How does a binder grip a surface that is mostly greasy yet has polar groups set into it? Nonpolar side chains gain from being buried, but a polar group that loses its water needs a new partner. That is the problem posed by this site on a DUF3846 domain-containing protein from Macrococcus. The binder is a nanobody, numbered sequentially along its chain and not by an antibody scheme. All structures and outcomes here come from comparing computed models, not from measurement.

Target sequence, possibly one domain of the protein: MMNKVIKIVNGNFDVMEMPKNREEKSKFIHDSINDTLGFNYFPNNIDLIVSDNWIANANNDPDAMFTVVLDTKTDTEYIFYGNGLIAGLDFEEGDTVPLTDKQLKYIEDNFIIKLINRFQLLIKMNI

Starting nanobody: QVQLQESGGGLVQPGGSLRLSCAASGTTSGMKNMGWYRQAPGKERELVASIIFGGLLLYAESVEGRFTISRDNVKNTLYLQMNSLKPEDTAMYYCRDILTDSWGQGTQVTVSS

Backbone model:
């Protein structure tokens, strides 16, 4: 299967096909996140796309759950609320691109994706 | 590095209100990770309310709906508005800058008839 990306919903993830057509790709990305986009970079040209407003959105949800995405090889970690999309980054063009088979293998081998509640977040942040 | 000074504590009747202030000075990064904690005699210190990641609000279940944490980045001051106070809220209240693990000296809140 071609043009793979990973969509994260409620701490679970699924490999999906991203459209090649520029307009369909843009719609797919925005529909996946359903908000203004924020970009969070991992090593190896792997990009995590989330809502740029996730903090405000979480404050409006009394039952908010948070997703942790950790690259265990580099200890790079992001925490967010809402949907996420993991894709490749064309650094020179600043463009979102499909994950390569090498990047997919890397994520499979090294990434931890989990969902935590507010209490677990407090413990994790040593609050 | 960061210096914190609480004020606004006192004696109040049940159902009353108080507003605590925490003035921050020294090297801060815009008060992005701040908290209010409390400790009653013979009990462990517990989180009351916090702001983390520059805006995510977290409250202890026991105070949700009654207390409101806020900050003023111009004045470098953290606030805790405490409404509908109960005798169980009696404690020493502390301000904390979470990133630097800096604590104030505390301000006493006593809720008693």
């Amino acid at each position: 299967m071609m043009n793979k990306v990973i969509k994260i919903v409620n701490g679970n993830f699924d490999v999906m096909e991203m459209p090649k057509n520029r307009e369909e790709k843009s719609k797919f990305i925005h529909d996946s996140i359903n908000d203004t986009l924020g970009f969070n970079y991992f090593p190896n040209n792997i990009d995590l796309i989330v809502s740029d407003n996730w903090i405000a959105n979480a404050n409006n949800d009394p039952d908010a759950m948070f997703t942790v995405v950790l690259d265990t090889k580099t200890d790079t970690e992001y925490i967010f609320y809402g949907n996420g999309l993991i894709a490749g980054l064309d650094f020179e063009e600043g463009d979102t691109v499909p994950l390569t088979d090498k990047q997919l293998k890397y994520i499979e081998d090294n990434f931890i994706i989990k969902l935590i509640n507010r209490f677990q977040l407090l413990i994790k942040m040593n609050i | 590095q960061v210096q914190l000074q609480e004020s606004g504590g006192g004696l109040v009747q049940p159902g009353g209100s108080l507003r605590l202030s925490c003035a921050a000075s020294g090297t801060t990064s815009g008060m992005k990770n701040m908290g209010w904690y409390r400790q009653a005699p013979g009990k462990e210190r517990e989180l009351v309310a916090s702001i983390i990641f520059g805006g995510l609000l977290l409250y202890a279940e026991s105070v949700e709906g009654r207390f409101t944490i806020s900050r003023d980045n111009v004045k470098n001051t953290l606030y805790l508005q405490m409404n509908s106070l109960k005798p169980e809220d009696t404690a020493m209240y502390y301000c904390r800058d979470i990133l630097t693990d800096s604590w104030g000296q505390g301000t006493q809140v006593t809720v008693s008839s």

The target offers Trp54, Ile55, Ala58, Asn59, Arg118, Leu121, Leu122 and Met125 from helices, Phe66 and Ile79 from strands, and Asn126 and Ile127 from a loop. The nanobody meets it mainly through CDR2, with framework Leu47 and CDR3 Ile98 resting on target Ile127. Each round makes one swap in the reference, meaning the best design so far.

## Round 1: Leu58→His

Binder Leu58, in CDR2, lies against target Arg118. With Leu58→His in place, predicted binding is stronger, and this design becomes the reference.

The histidine keeps Arg118 and also reaches target Leu122, which binder Leu47 lets go. A compact ring that is both flat and polar may suit this border between a charged side chain and a greasy one.

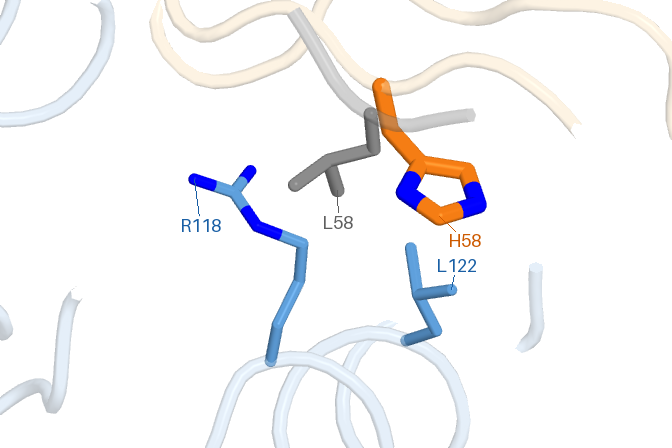
Leu58→His beside target Arg118 and Leu122, with the old side chain gray, the new one orange and target residues blue. Only one of the repeated predictions is pictured each time, with dashes for its possible hydrogen bonds; the text follows the consensus of the predictions, so the two can differ.

## Round 2: Tyr59→Trp

Binder Tyr59, next along CDR2, has no lasting contact with the target. The computed verdict on Tyr59→Trp is that binding worsens, so tyrosine stays.

Tryptophan finds no steady partner either, and the contacts do not explain the loss.

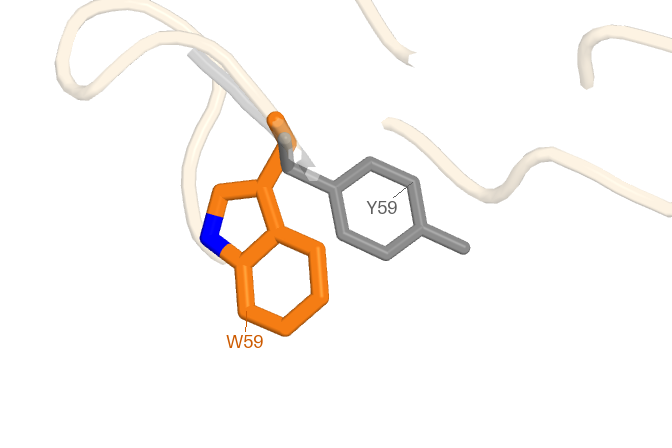
Tyr59→Trp, with no target residue near enough to be drawn.

## Round 3: Phe53→Leu

In the reference, CDR2 Phe53 nestles among target Trp54, Ile79, Leu121 and Met125. For Phe53→Leu, predicted binding is essentially unchanged, and the reference keeps phenylalanine.

Leucine holds Ile79, Leu121 and Met125 but gives up Trp54, while binder His58 slips off Arg118. This patch apparently accepts nonpolar bulk without insisting on an aromatic ring.

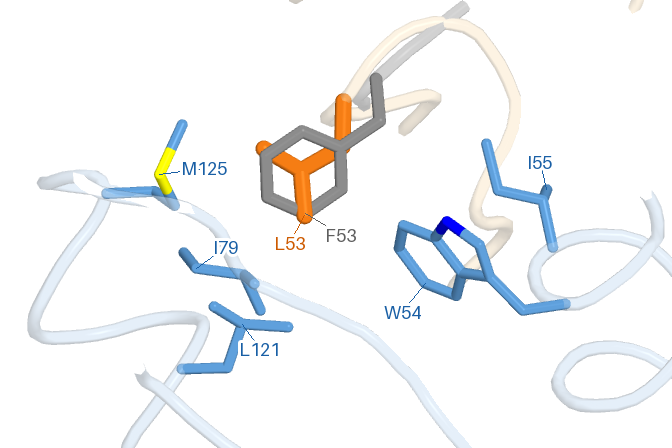
Phe53→Leu among target Trp54, Ile55, Ile79, Leu121 and Met125.

## Round 4: His58→Tyr

Binder His58 spans target Arg118 and Leu122. The computation for His58→Tyr gives weaker binding, and histidine is retained.

Tyrosine touches Leu122 but no longer Arg118. A ring alone is evidently not enough, and the longer side chain may fit this spot less well.

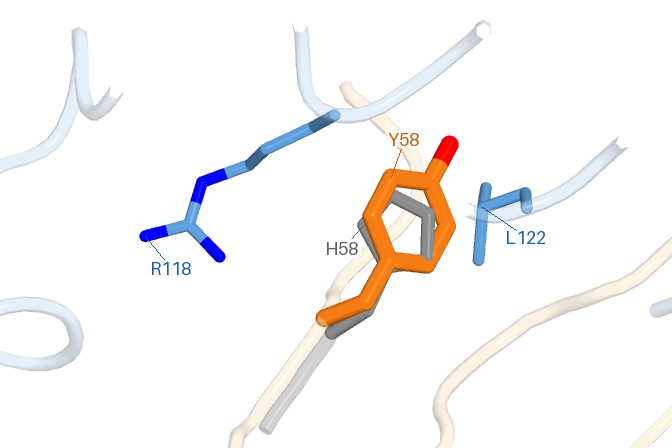
His58→Tyr beside target Arg118 and Leu122.

## Round 5: Gly55→Asp

Binder Gly55, in CDR2, hydrogen-bonds through its backbone to target Asn59. When Gly55→Asp is introduced, the predicted complex is far weaker, and the swap is dropped.

The variant has no reliable placement on the target, so no new contacts can be read. Glycine allows close approach and backbone angles that other residues resist, and either property could matter here.

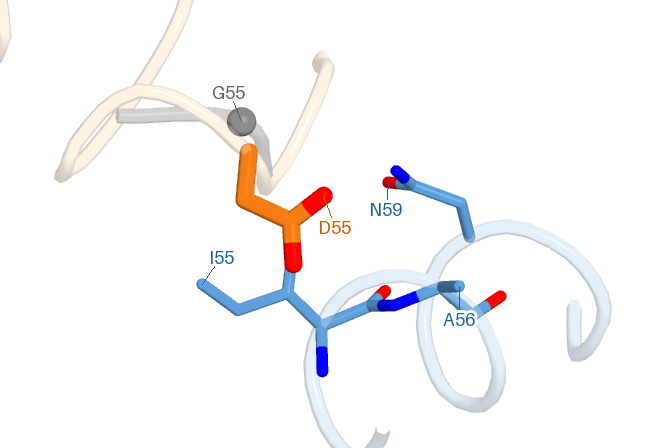
Gly55→Asp laid onto the earlier design's pose, near target Ile55, Ala56 and Asn59.

## Round 6: Gly55→Glu

The same glycine, with its backbone bond to target Asn59, now gives way to a longer acid. Compared with the reference, the binder carrying Gly55→Glu shows a large loss of predicted affinity and is set aside.

Again the binding mode is uncertain. An extra methylene lets the charge reach farther, but would not relieve crowding or strain at the backbone.

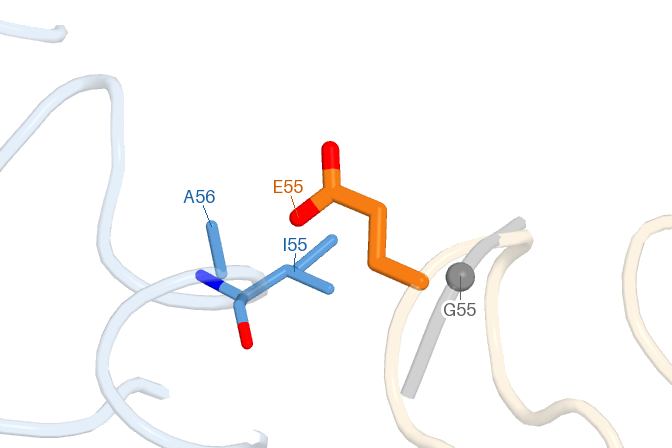
Gly55→Glu laid onto the earlier design's pose, near target Ile55 and Ala56.

## Round 7: Leu56→Phe

Binder Leu56, in CDR2, leans on target Phe66. With Leu56→Phe in place, predicted binding is much weaker, so leucine remains.

No trustworthy arrangement of the complex emerges. Aromatic rings often pair well, but only with room to orient, and the space beside Phe66 may be too tight for a rigid ring.

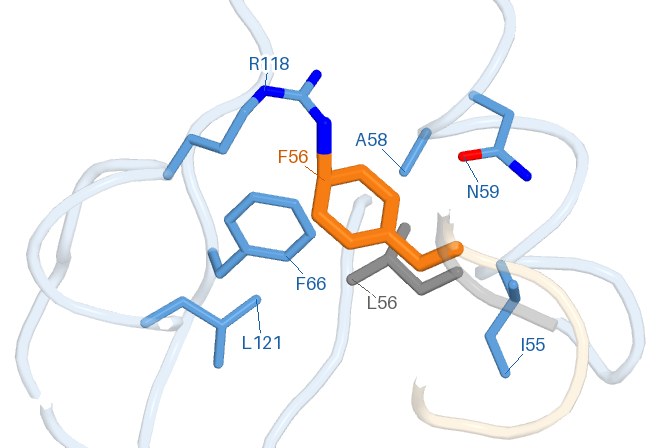
Leu56→Phe among target Ile55, Ala58, Asn59, Phe66, Arg118 and Leu121.

## Round 8: Ile52→Asp

Binder Ile52, in CDR2, sits against target Leu121 and Ile127. The computed verdict on Ile52→Asp is a sharp worsening of binding, and the reference stands.

The model cannot dock this variant with confidence. A carboxylate among these nonpolar side chains would probably shed water without gaining a partner, and isoleucine's packing would be lost too.

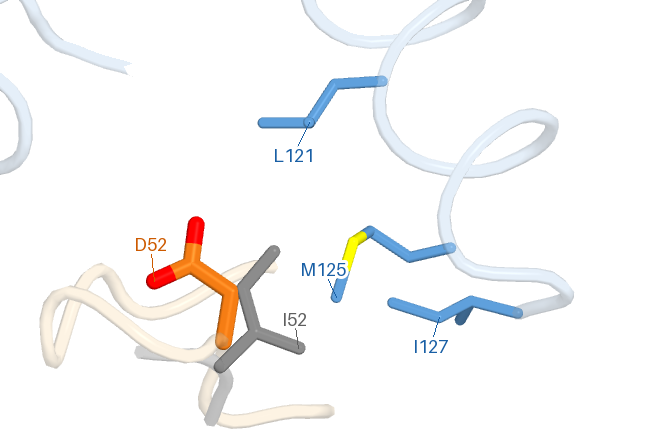
Ile52→Asp laid onto the earlier design's pose, near target Leu121, Met125 and Ile127.

## Round 9: Gly55→Leu

Binder Gly55, the backbone partner of target Asn59, now receives an uncharged side chain. For Gly55→Leu, predicted binding deteriorates severely, and glycine is kept.

This variant also lacks a dependable pose. Since leucine fares as the acids do, charge cannot be the whole explanation. The likelier difficulty is carrying a sizeable side chain here at all.

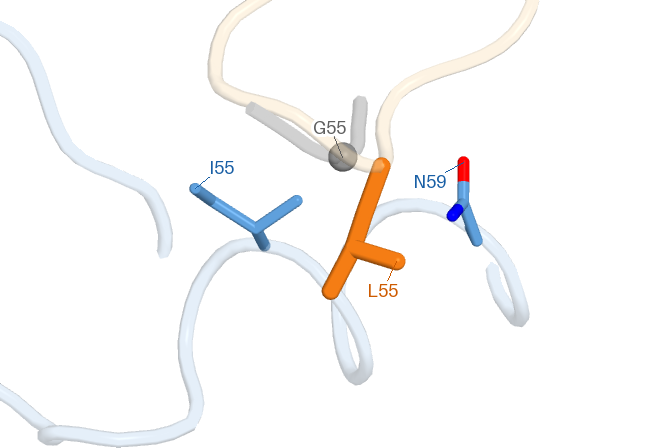
Gly55→Leu near target Ile55 and Asn59.

## Round 10: Ile52→Phe

Here binder Ile52, which contacts target Leu121 and Ile127, becomes larger while staying nonpolar. The computation for Ile52→Phe gives weaker binding, so isoleucine stays.

The ring settles on Leu122 and Met125 instead, and binder His58 loses Arg118. Greasiness seems to preserve a recognizable complex, but shape decides which residues are reached.

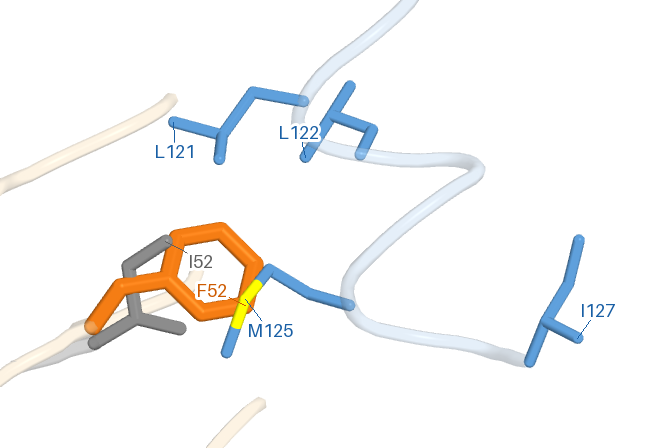
Ile52→Phe among target Leu121, Leu122, Met125 and Ile127.

## Round 11: Ser50→Gly

Binder Ser50, at the start of CDR2, only grazes target Leu122 and Ile127. When Ser50→Gly is introduced, the predicted complex is tighter. This design, Ser50→Gly/Leu58→His, becomes the reference.

Glycine merely brushes Ile127, but its neighbours rearrange. Binder Ile52 trades Leu121 for Met125, Leu56 gains target Ala58, and His58 leaves Arg118. Removing a hydroxyl from nonpolar surroundings plausibly helps, and may let the loop settle differently.

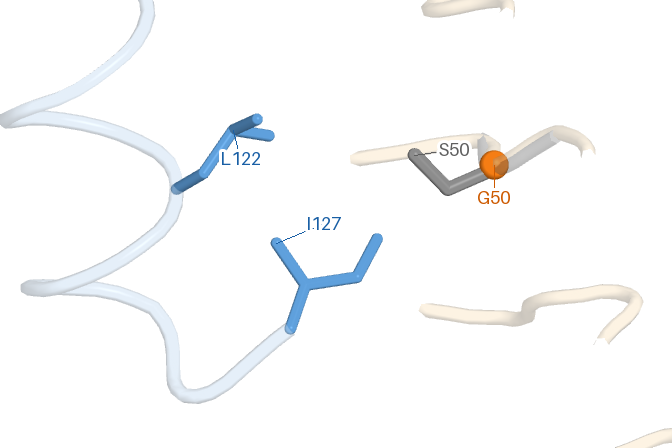
Ser50→Gly near target Leu122 and Ile127.

## Round 12: Gly55→Glu

In the new reference, binder Gly55 still bonds through its backbone to target Asn59. Against this background, the binder carrying Gly55→Glu shows a large loss of predicted affinity and is not kept.

Once more no convincing pose is found. Trimming position 50 does not appear to ease the constraint on position 55.

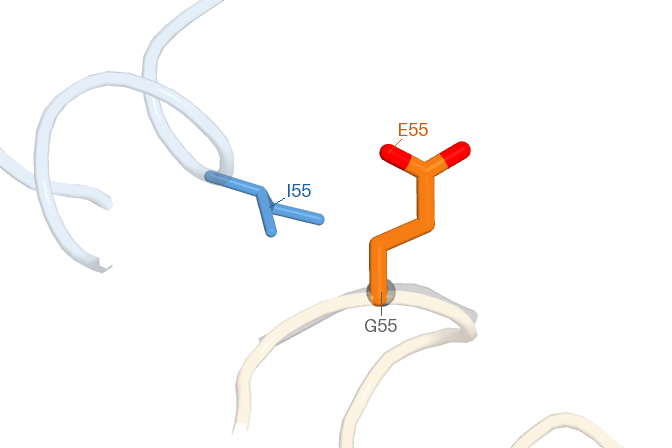
Gly55→Glu near target Ile55.

## Round 13: Tyr59→Trp

Binder Tyr59 still makes no steady contact with the target. With Tyr59→Trp in place, predicted binding is far weaker than for the reference, so tyrosine remains.

Tryptophan also stays clear of the target, while binder Ile52 shifts from Met125 back to Leu121. That hints at an indirect effect on CDR2, although the contacts hardly account for so large a drop.

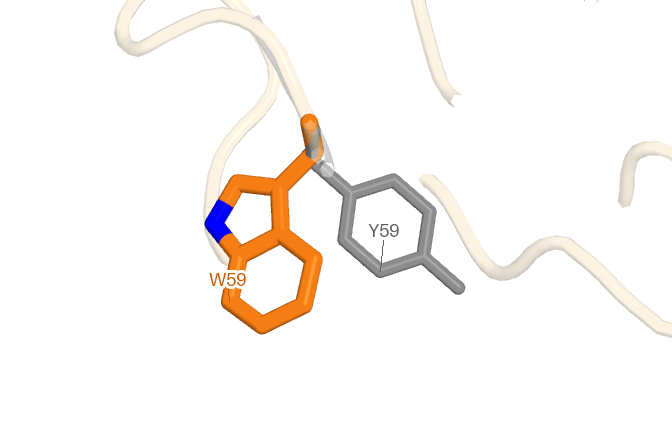
Tyr59→Trp, with no target residue close enough to appear.

## Round 14: His58→Leu

Binder His58 now rests on target Leu122, and His58→Leu restores the starting residue. The computed verdict is that binding worsens, so histidine is retained.

Leucine also contacts Leu122, but the differences lie elsewhere. Binder Ile52 moves from Met125 to Leu121, Leu56 loses target Ala58, and CDR3 Arg96 loses its hydrogen bond to the backbone of target Asn126. Histidine may therefore help seat the wider interface.

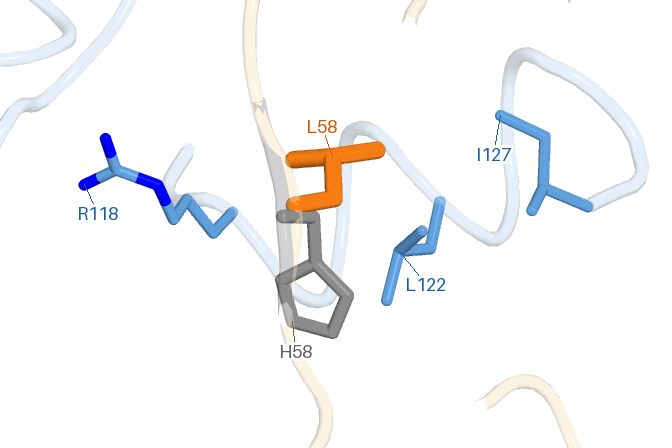
His58→Leu near target Arg118, Leu122 and Ile127.

## Round 15: Asn33→Arg

Binder Asn33, in CDR1, makes only glancing contact with target Met125. For Asn33→Arg, predicted binding stays about level, and the reference keeps asparagine.

Arginine lies along Met125 and hydrogen-bonds to its backbone. The cost of dehydrating and immobilizing a long, charged side chain may cancel what these contacts offer.

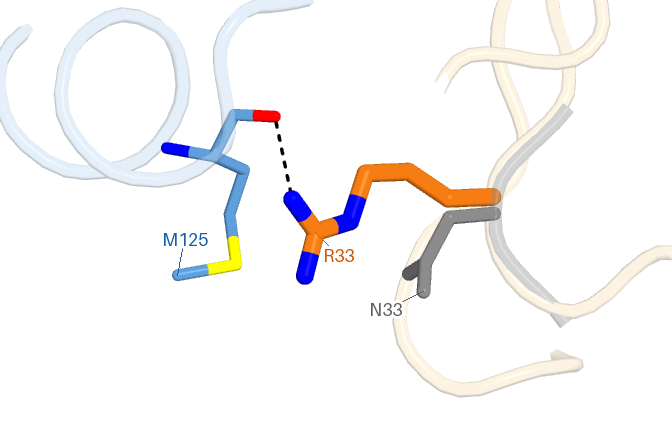
Asn33→Arg beside target Met125.

## Round 16: His58→Asp

Binder His58, against target Leu122 and not far from Arg118, is exchanged for an acid. The computation for His58→Asp gives weaker binding, and the reference is unchanged.

Aspartate touches Leu122, and no salt bridge to Arg118 appears. Its charge probably sits unrewarded beside a nonpolar surface.

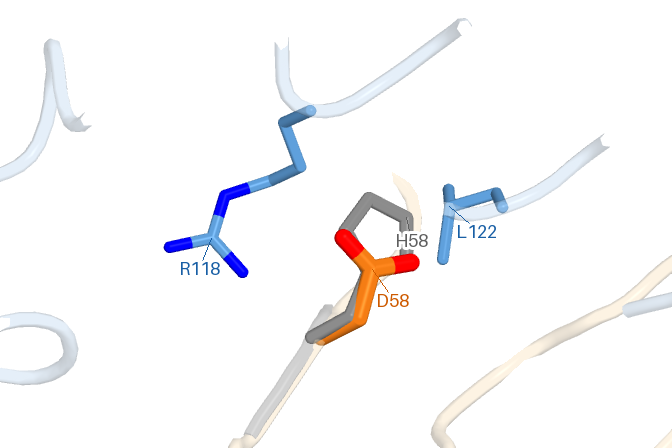
His58→Asp near target Arg118 and Leu122.

## Round 17: Ile52→Thr

Binder Ile52 now presses against target Met125 and Ile127. When Ile52→Thr is introduced, the predicted complex is much weaker, so isoleucine stays.

The variant cannot be placed reliably. Threonine shares isoleucine's branching but is shorter and bears a hydroxyl. Together with aspartate and phenylalanine, it suggests that this position needs both nonpolar character and the appropriate size.

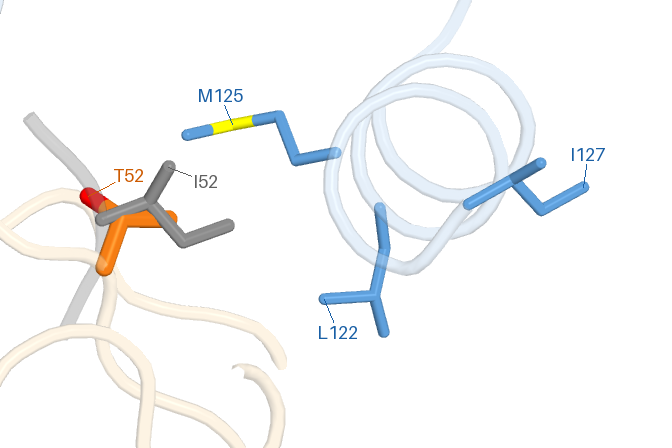
Ile52→Thr near target Leu122, Met125 and Ile127.

## Round 18: Gly50→Ala

Binder Gly50 lightly brushes target Ile127. Compared with the reference, the binder carrying Gly50→Ala shows a gain in predicted affinity and becomes the new reference.

Alanine also just skims Ile127, so the contacts do not explain the gain. A methyl group could fill a small gap or steady the backbone without bringing back serine's hydroxyl, which would fit the order of alanine, then glycine, then serine.

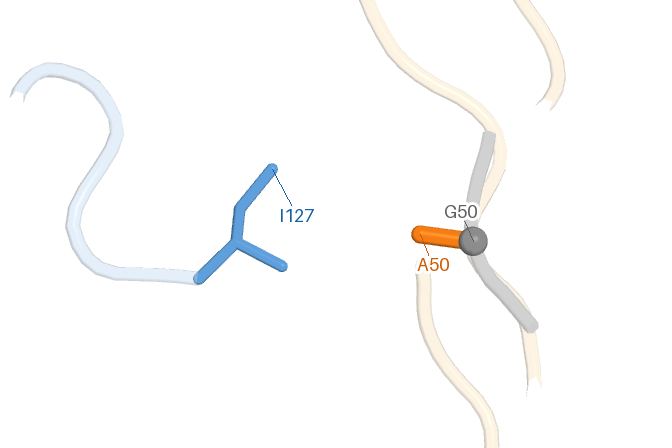
Gly50→Ala near target Ile127.

## What the target asks of a binder

The best design overall carries Ser50→Ala/Leu58→His. It is predicted to bind far better than the starting nanobody, with moderate confidence in the modelled interface.

Final sequence: QVQLQESGGGLVQPGGSLRLSCAASGTTSGMKNMGWYRQAPGKERELVAAIIFGGLLHYAESVEGRFTISRDNVKNTLYLQMNSLKPEDTAMYYCRDILTDSWGQGTQVTVSS

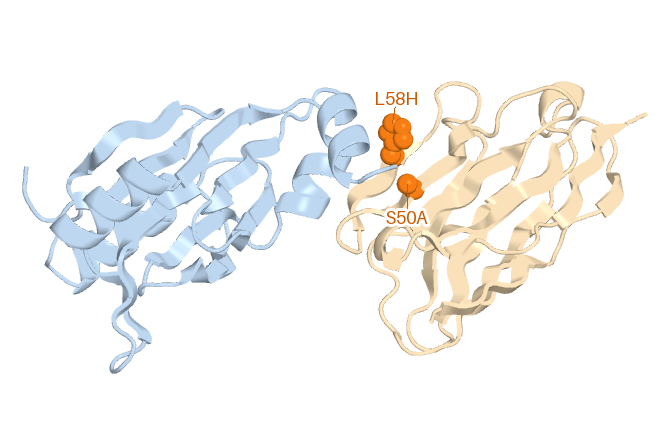
The whole final complex, with the target pale blue, the binder pale orange and the side chains that differ from the start as orange spheres.

The predictions favor a closely fitted, largely nonpolar CDR2. Binder position 52 does best as isoleucine, against target Met125 and Ile127, and position 56 as leucine, against Ala58 and Phe66. Position 53 accepts phenylalanine or leucine in the patch formed by Ile79, Leu121 and Met125, with phenylalanine also reaching Trp54. Binder Leu47 and Ile98 add to the cover on Ile127, though neither is varied here.

The modelled hydrogen bonds rely on backbone atoms. The main chain of binder Gly55 and Leu57 engages target Asn59, that of Leu57 also meets Arg118, and binder Arg96 bonds to the backbone of Asn126. Around these bonds the predictions favor glycine at 55, a small nonpolar alanine at 50, and histidine at 58, where the binder meets Arg118 and Leu122.

They disfavor acids or bulk at 55, polar residues at 52, phenylalanine at 52 or 56, and leucine, tyrosine or aspartate at 58. Tryptophan at 59 is also disfavored, even though it makes no steady contact with the target. Extra contacts, such as those of arginine at 33, need not raise predicted affinity, and the gains here come from modest changes beside the nonpolar core.